The target was the Immunity protein 30 domain-containing protein from Capnocytophaga.

Target sequence: MIEKDYLKRQIDLFFEELTALLSKKPAKEEQLKYLDYLAEKYTPHTLTYFINTPTETILLAYKNSEDTLEIISELLFFFDDKTTLQKTADIIKYLNRSSKEYSFRRNTHLQELIHKLQ

Starting minibinder sequence: SAEAQRRLRAIAEKHVPKVEDPALRRLFQEGLAAEEVPYAVWASAFRELMHAGIVLSPEEEAEIREGLRALQ

In silico complex, binder last:
């Protein structure tokens, strides 16, 4: 039996859940609970772990799992402190260099992050 | 192929306006404007449209798969 190339990936499931969450426009406190839930469901770690772990350590650990790096960047994008925003931008810059896939979403986020970090 | 490009573009033009984020919507419009858009860009565009909550019909999904295959 020939394997189908369009089998649903883990990252597609992540985005379905993220989009459903955001469409409900939850209060910030509730949003953070859901983002942490997604971190634990789709990555080996909590959201707090990624916030507190040096960016270079994260990149080295997941250099061969670009979907995981993309998930981390999406979750960290929702924070407002410059340290976390810089981490998010650095992960996105790494993905833009390493990924074979173009991403409209990563481009939009990077442009916004560059503006916020000025 | 020119026909694959036209068919993929027709589907994208129907759905890109539904993207709520104006910055993302604009990047879709700009990134898909060329006469020949690479396979990887088309594949990302339709996946990201679905990630943004756009629902594609089964007929549109089949047409996208066929169009993408024709570009490979």
């Amino acid at each position: 039996m020939i394997e189908k190339d369009y089998l649903k990936r883990q990252i597609d499931l992540f985005f379905e859940e993220l989009t459903a969450l955001l469409s409900k426009k939850p209060a910030k406190e509730e949003q953070l609970k859901y983002l942490d839930y997604l971190a634990e469901k789709y990555t080996p770690h909590t959201l707090t772990y990624f916030i507190n772990t040096p960016t270079e350590t994260i990149l080295l650990a997941y250099k061969n799992s670009e979907d995981t790096l993309e998930i981390i960047s999406e979750l960290l994008f929702f924070f407002d402190d410059k340290t976390t925003l810089q981490k998010t931008a650095d992960i996105i810059k790494y993905l833009n260099r390493s990924s074979k896939e173009y991403s409209f979403r990563r481009n939009t986020h990077l442009q916004e992050l560059i503006h916020k970090l000025q | 192929s020119a026909e694959a490009q036209r068919r993929l573009r027709a589907i994208a033009e129907k759905h890109v306006p539904k993207v709520e984020d104006p910055a993302l919507r604009r990047l879709f419009q700009e990134g898909l404007a060329a006469e020949e858009v690479p396979y990887a860009v088309w594949a990302s565009a339709f996946r990201e449209l679905m990630h943004a909550g756009i629902v594609l019909s089964p007929e549109e999904e089949a047409e996208i798969r066929e169009g993408l295959r024709a570009l490979q």

All structures and mutational effects described here were computed, not measured by experiment.

The binder mutation Arg47Tyr lowered predicted affinity relative to the starting design. Arg47, on the binder's third helix, had formed a salt bridge with target Glu101, although it also lay near the like charge of target Arg9. The mutant could not be placed reliably on the target, so its contacts were unknown. Tyrosine has no positive charge, and losing the salt bridge may have outweighed any relief from repulsion.

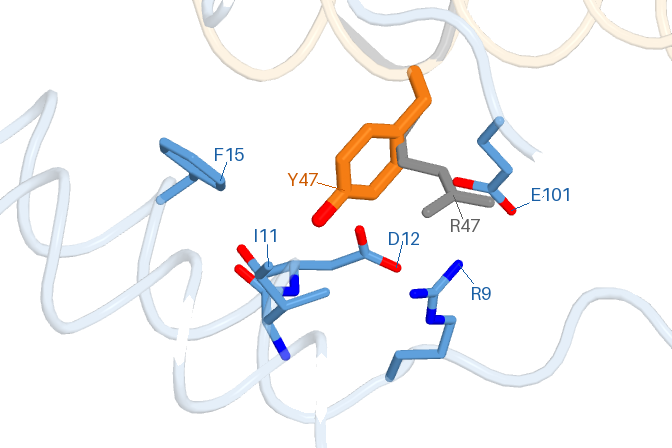
Arg47Tyr is overlaid on the earlier pose near target Arg9, Asp12 and Glu101, with the old side chain gray, the new one orange and target residues blue. Only one of the repeated predictions is pictured each time, with dashes for its possible hydrogen bonds; the text follows the consensus of the predictions, so the two can differ.

Predicted binding after Gly31Val was far worse than that of the starting design. Gly31, on the second helix, had only grazed target Phe104, and the mutant had no dependable binding geometry. Having no side chain, glycine probably left room for the aromatic ring that a branched valine took away.

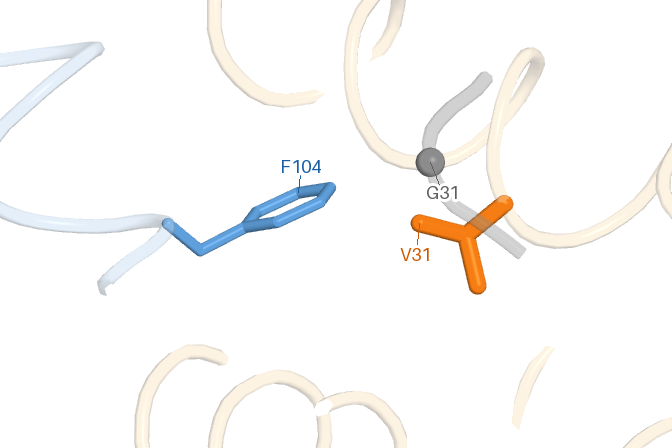
Gly31Val is shown beside target Phe104.

The Leu32Pro/Glu48Asp mutant was assessed next, and its modelled binding was far weaker than the starting design's. Binder Leu32 had rested against target Phe104, while binder Glu48 had hydrogen-bonded to target Ser103 and the backbone of Phe104 and Arg105. No trustworthy complex emerged. Proline can disrupt a helix and aspartate has less reach than glutamate, so either mutation could have been responsible.

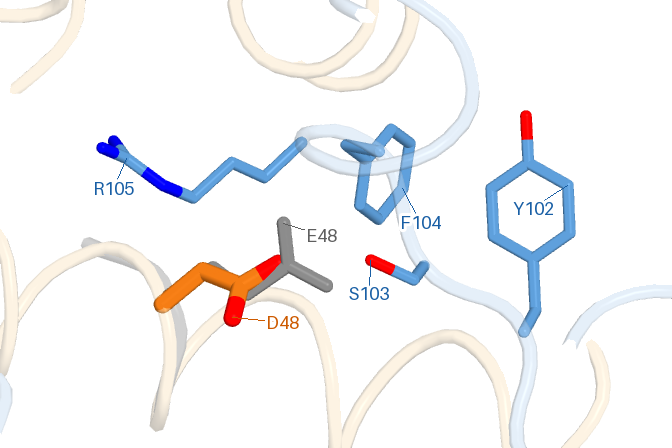
Glu48Asp is overlaid on the earlier pose beside target Ser103, Phe104 and Arg105.

For Ala40Trp, predicted affinity was essentially flat, and the mutation was not kept. Ala40, on the third helix, had made no lasting contact. Tryptophan merely brushed target Tyr102, while binder Arg65 picked up a contact with target Glu3. A large ring apparently added little when it reached only the edge of the site.

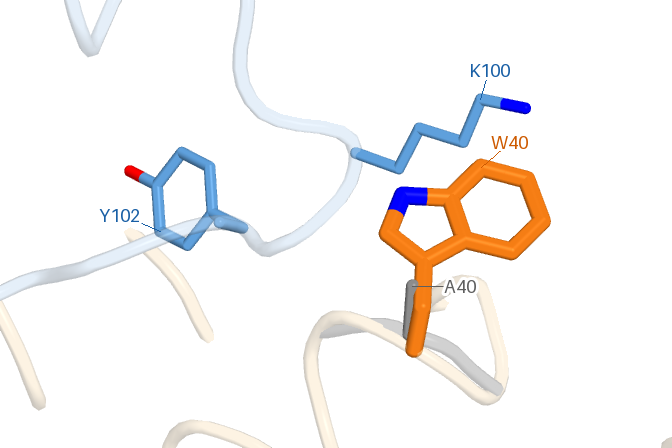
Ala40Trp is shown near target Lys100 and Tyr102.

Binding after Ala43Val was computed to be worse than that of the starting design. Ala43 had no persistent target contact and the mutant's placement was uncertain, so contacts did not explain the loss. One possibility was that valine, a poorer helix former than alanine, unsettled the third helix.

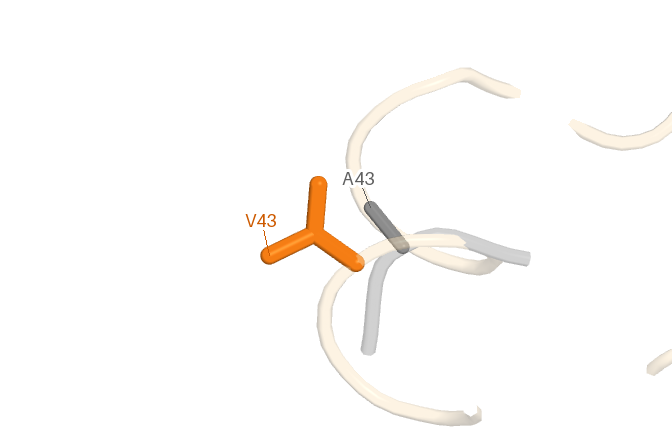
Ala43Val is shown with no target residue close enough to be drawn.

When Leu24Phe/Arg65Lys was assessed, predicted binding was weaker than the starting design's. Leu24, on the second helix, had lain against target Phe104 and Arg105, and Arg65, on the fourth, against target Tyr6. The mutant gave no reliable pose. Crowding by phenylalanine or poorer packing by lysine was plausible, but the two could not be separated here.

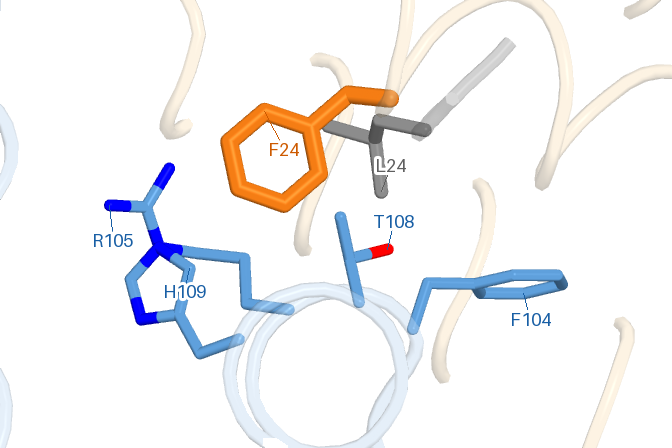
Leu24Phe is shown among target Phe104, Arg105, Thr108 and His109.

Leu32Val on its own sent predicted affinity down. The model did not settle on a clear complex, but the shorter valine probably could not reach target Phe104 from the second helix as leucine had. Proline would also have lacked that reach in the earlier double mutant.

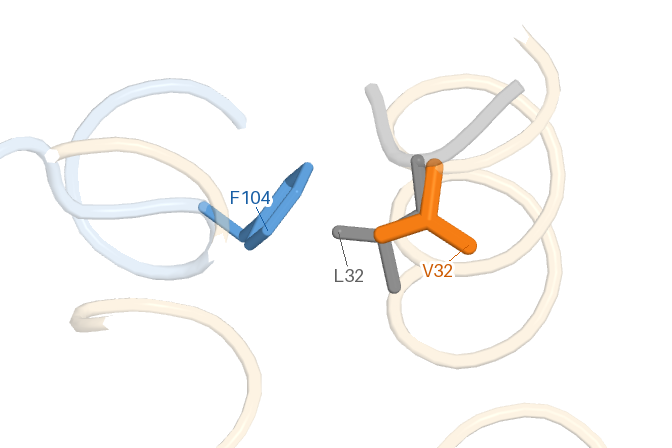
Leu32Val is shown beside target Phe104.

Modelled binding after Glu48Asn/Arg65Met was far worse than that of the starting design, still the best design so far. Asparagine shortened and neutralized the third-helix side chain that had bonded to the target's Ser103 to Arg105 segment, and methionine replaced the arginine touching target Tyr6. The new contacts could not be established. Both mutants that shortened binder Glu48 had now fared very poorly, although neither isolated its contribution.

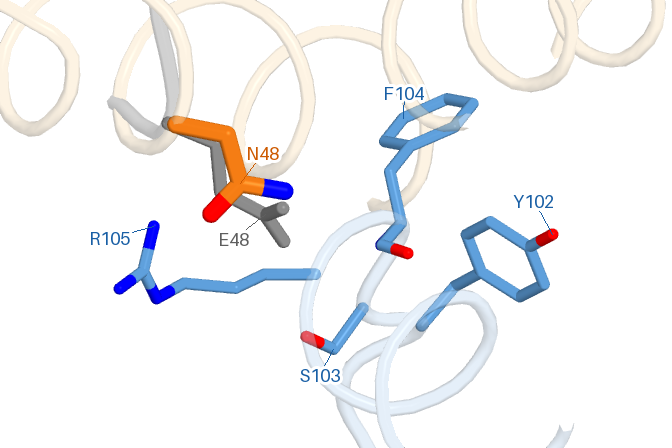
Glu48Asn is overlaid on the earlier pose beside target Ser103, Phe104 and Arg105.

Next came His51Arg, whose predicted binding was weaker than that of the best design so far. His51, on the third helix, had hydrogen-bonded to target Asp12, leaned on target Phe15 and made a backbone hydrogen bond to target Thr19. Arginine could in principle pair with the aspartate, but no convincing pose was obtained. The compact histidine ring may simply have fitted better.

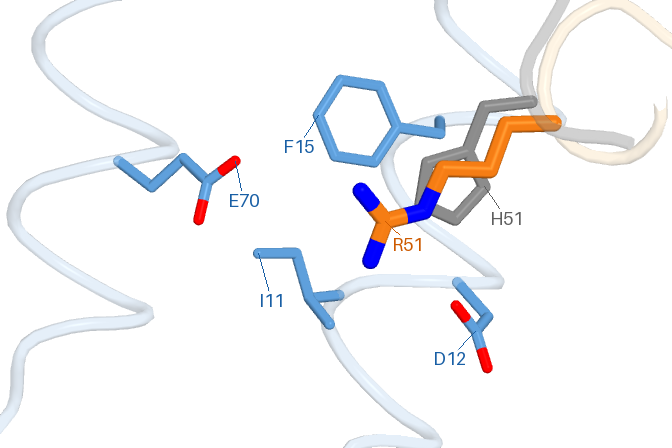
His51Arg is shown near target Asp12, Phe15 and Glu70.

With Phe28Met, predicted affinity rose sharply, and this mutant became the best design so far. Both side chains met target Phe104 from the second helix, but with methionine, binder Leu27 and Ser44 also closed against that residue, and Ser44 gained a hydrogen bond to its backbone. Binder Glu48 lost its contacts with target Ser103 and its bond to the Phe104 backbone. Replacing a rigid ring with a flexible, still hydrophobic chain probably let the neighbors fit more snugly.

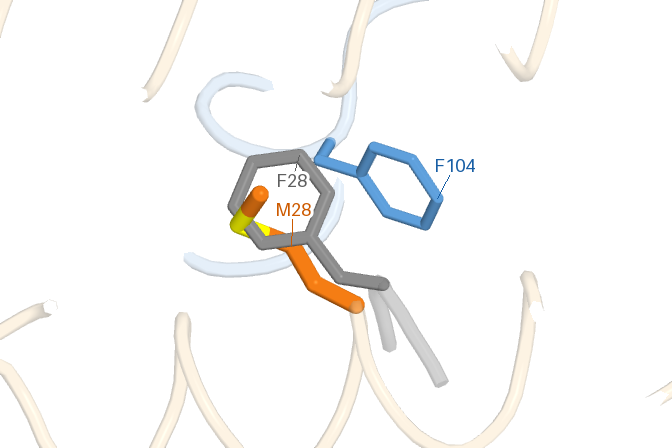
Phe28Met is shown against target Phe104.

Predicted binding after adding Ser44Met was far worse than with Phe28Met alone. Ser44, on the third helix, had hydrogen-bonded to the backbone of target Tyr102 and Phe104. Methionine lay along target Glu101, Tyr102 and Ser103 without those bonds. Gains elsewhere, including a salt bridge from binder Arg47 to target Asp12, did not compensate, suggesting that this spot suited a small hydroxyl side chain.

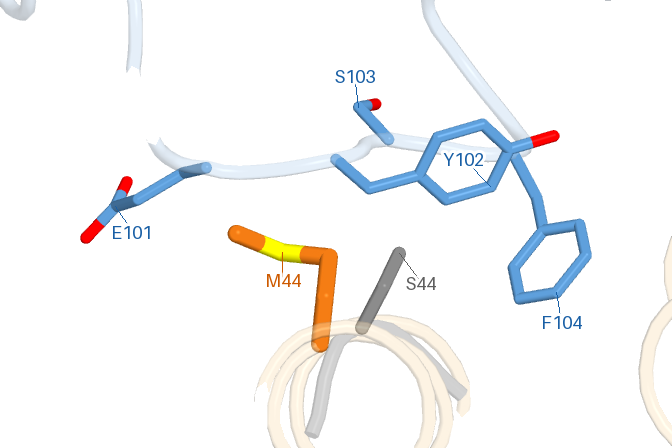
Ser44Met is shown beside target Glu101, Tyr102, Ser103 and Phe104.

Leu24Phe was then assessed as a single mutation, and its computed binding was far weaker than that of the best design so far. Phenylalanine kept leucine's contact with target Phe104 and also reached target Arg105. However, binder Ser44 lost its packing and hydrogen bond with Phe104, and binder Met50 parted from target Asp12. The bulkier ring seemed to gain local contact by displacing the third helix.

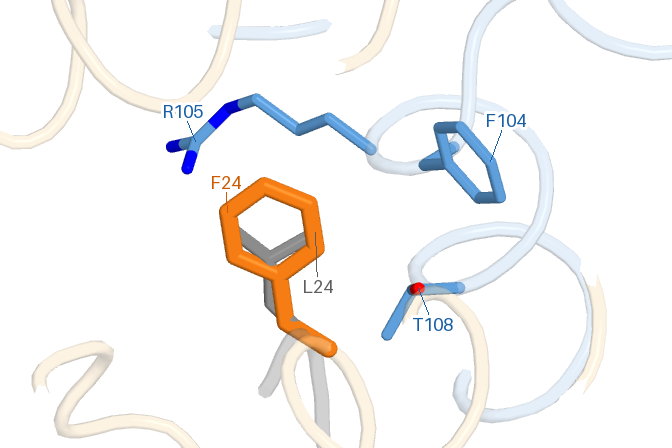
Leu24Phe is shown near target Phe104, Arg105 and Thr108.

Leu27Asn moved predicted affinity up and was carried forward with Phe28Met. On the second helix, leucine had touched target Phe104, Asn107 and Thr108, whereas asparagine hydrogen-bonded to target Thr108 and Gln111. An amide probably matched this polar patch better, even though binder Ser44 lost its packing against target Phe104 and binder Glu48 its bond to the backbone of target Arg105.

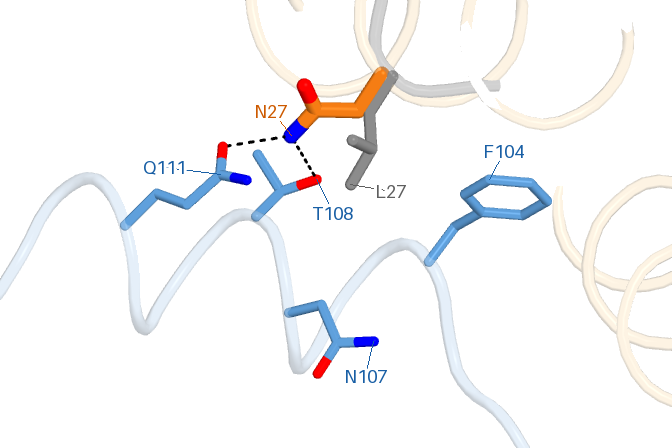
Leu27Asn is shown among target Phe104, Asn107, Thr108 and Gln111.

Expected binding after Glu20Gly was on par with that of the best design so far, which stayed unchanged. Neither residue made sustained contact with the target from this binder loop, so removing the side chain probably had little to disturb.

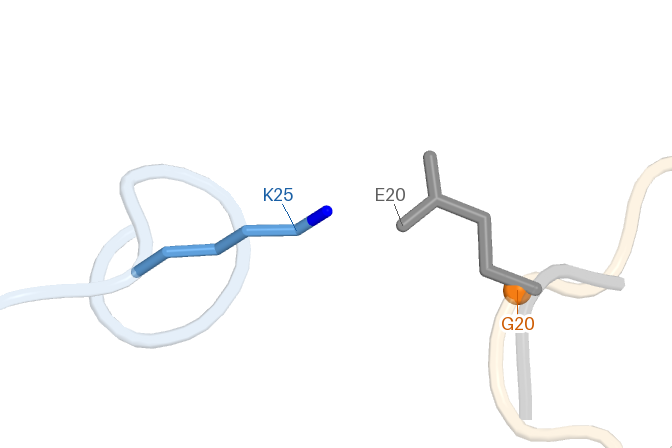
Glu20Gly is shown with target Lys25.

The next mutant was Ala23Leu/Ala52Leu, and its predicted binding was stronger than that of the best design so far, so both mutations were kept. On the second helix, Ala23 had only skimmed target Thr108 and Glu112, whereas leucine settled against both and against target Gln111. On the third, Leu52 made just glancing contact with target Thr19 and Arg105, much as alanine had with Thr19. Binder Ser44 regained its packing against target Phe104, and binder His51 its backbone bond to Thr19. The contacts pointed toward Leu23, but neither mutation was tested alone.

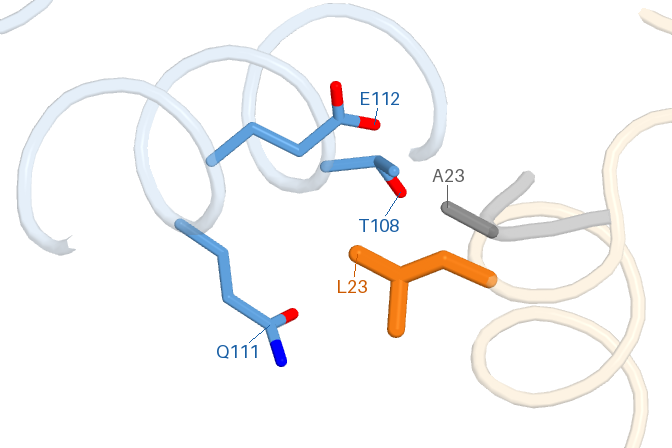
Ala23Leu is shown beside target Thr108, Gln111 and Glu112.

In this background, His51Arg brought predicted affinity down and was not kept. Arginine preserved the contacts with target Phe15 and Thr19 and formed salt bridges with target Asp12 and Glu70, but it lost histidine's packing against Asp12 and approached the positive charge of target Arg9. Repulsion or poorer fit may have outweighed the salt bridges, consistent with the earlier result for this mutation.

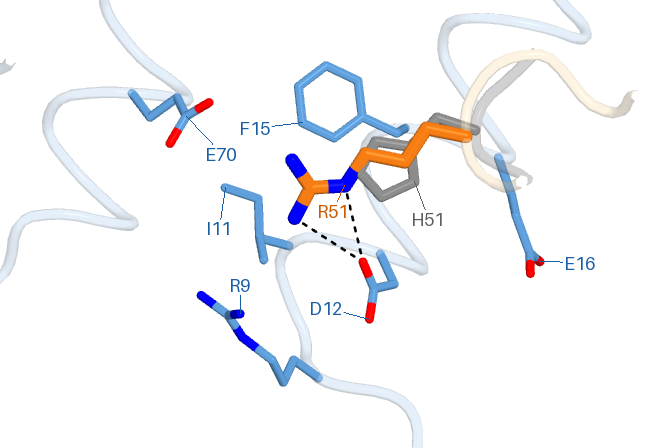
His51Arg is shown among target Arg9, Asp12, Phe15 and Glu70.

The best design overall was Ala23Leu/Leu27Asn/Phe28Met/Ala52Leu, which had a confidently modelled interface and was predicted to bind far better than the starting design.

Final sequence: SAEAQRRLRAIAEKHVPKVEDPLLRRNMQEGLAAEEVPYAVWASAFRELMHLGIVLSPEEEAEIREGLRALQ

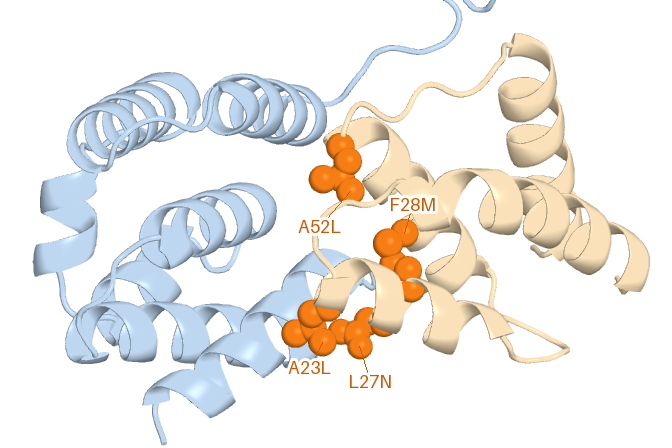
The final complex is shown with the target pale blue, the binder pale orange and the side chains that differ from the start as orange spheres.

Taken together, the predictions favored a close but uncrowded hydrophobic pocket around target Phe104, lined by binder Leu24, Met28, Leu32, Val41 and Ala45, with Gly31 apparently leaving room. Flexible methionine was preferred at position 28, and leucine at 24 and 32. Beside the pocket, they favored a small hydrogen-bonding serine at 44 for the target backbone and an amide at 27 for target Thr108 and Gln111. Leucine at 23 covered the same target helix, although its benefit was seen only together with leucine at 52.

Along the binder's third helix, the predictions favored keeping positive Arg47 opposite target Glu101 and compact His51 against target Asp12 and Phe15. With less certainty, they also supported binder Glu48, which ended in a salt bridge with target Arg105. They disfavored phenylalanine at 24 or 28, added bulk at 31 or 44, valine at 32 or 43, tyrosine at 47 and arginine at 51, while the peripheral mutations at 20 and 40 made little difference.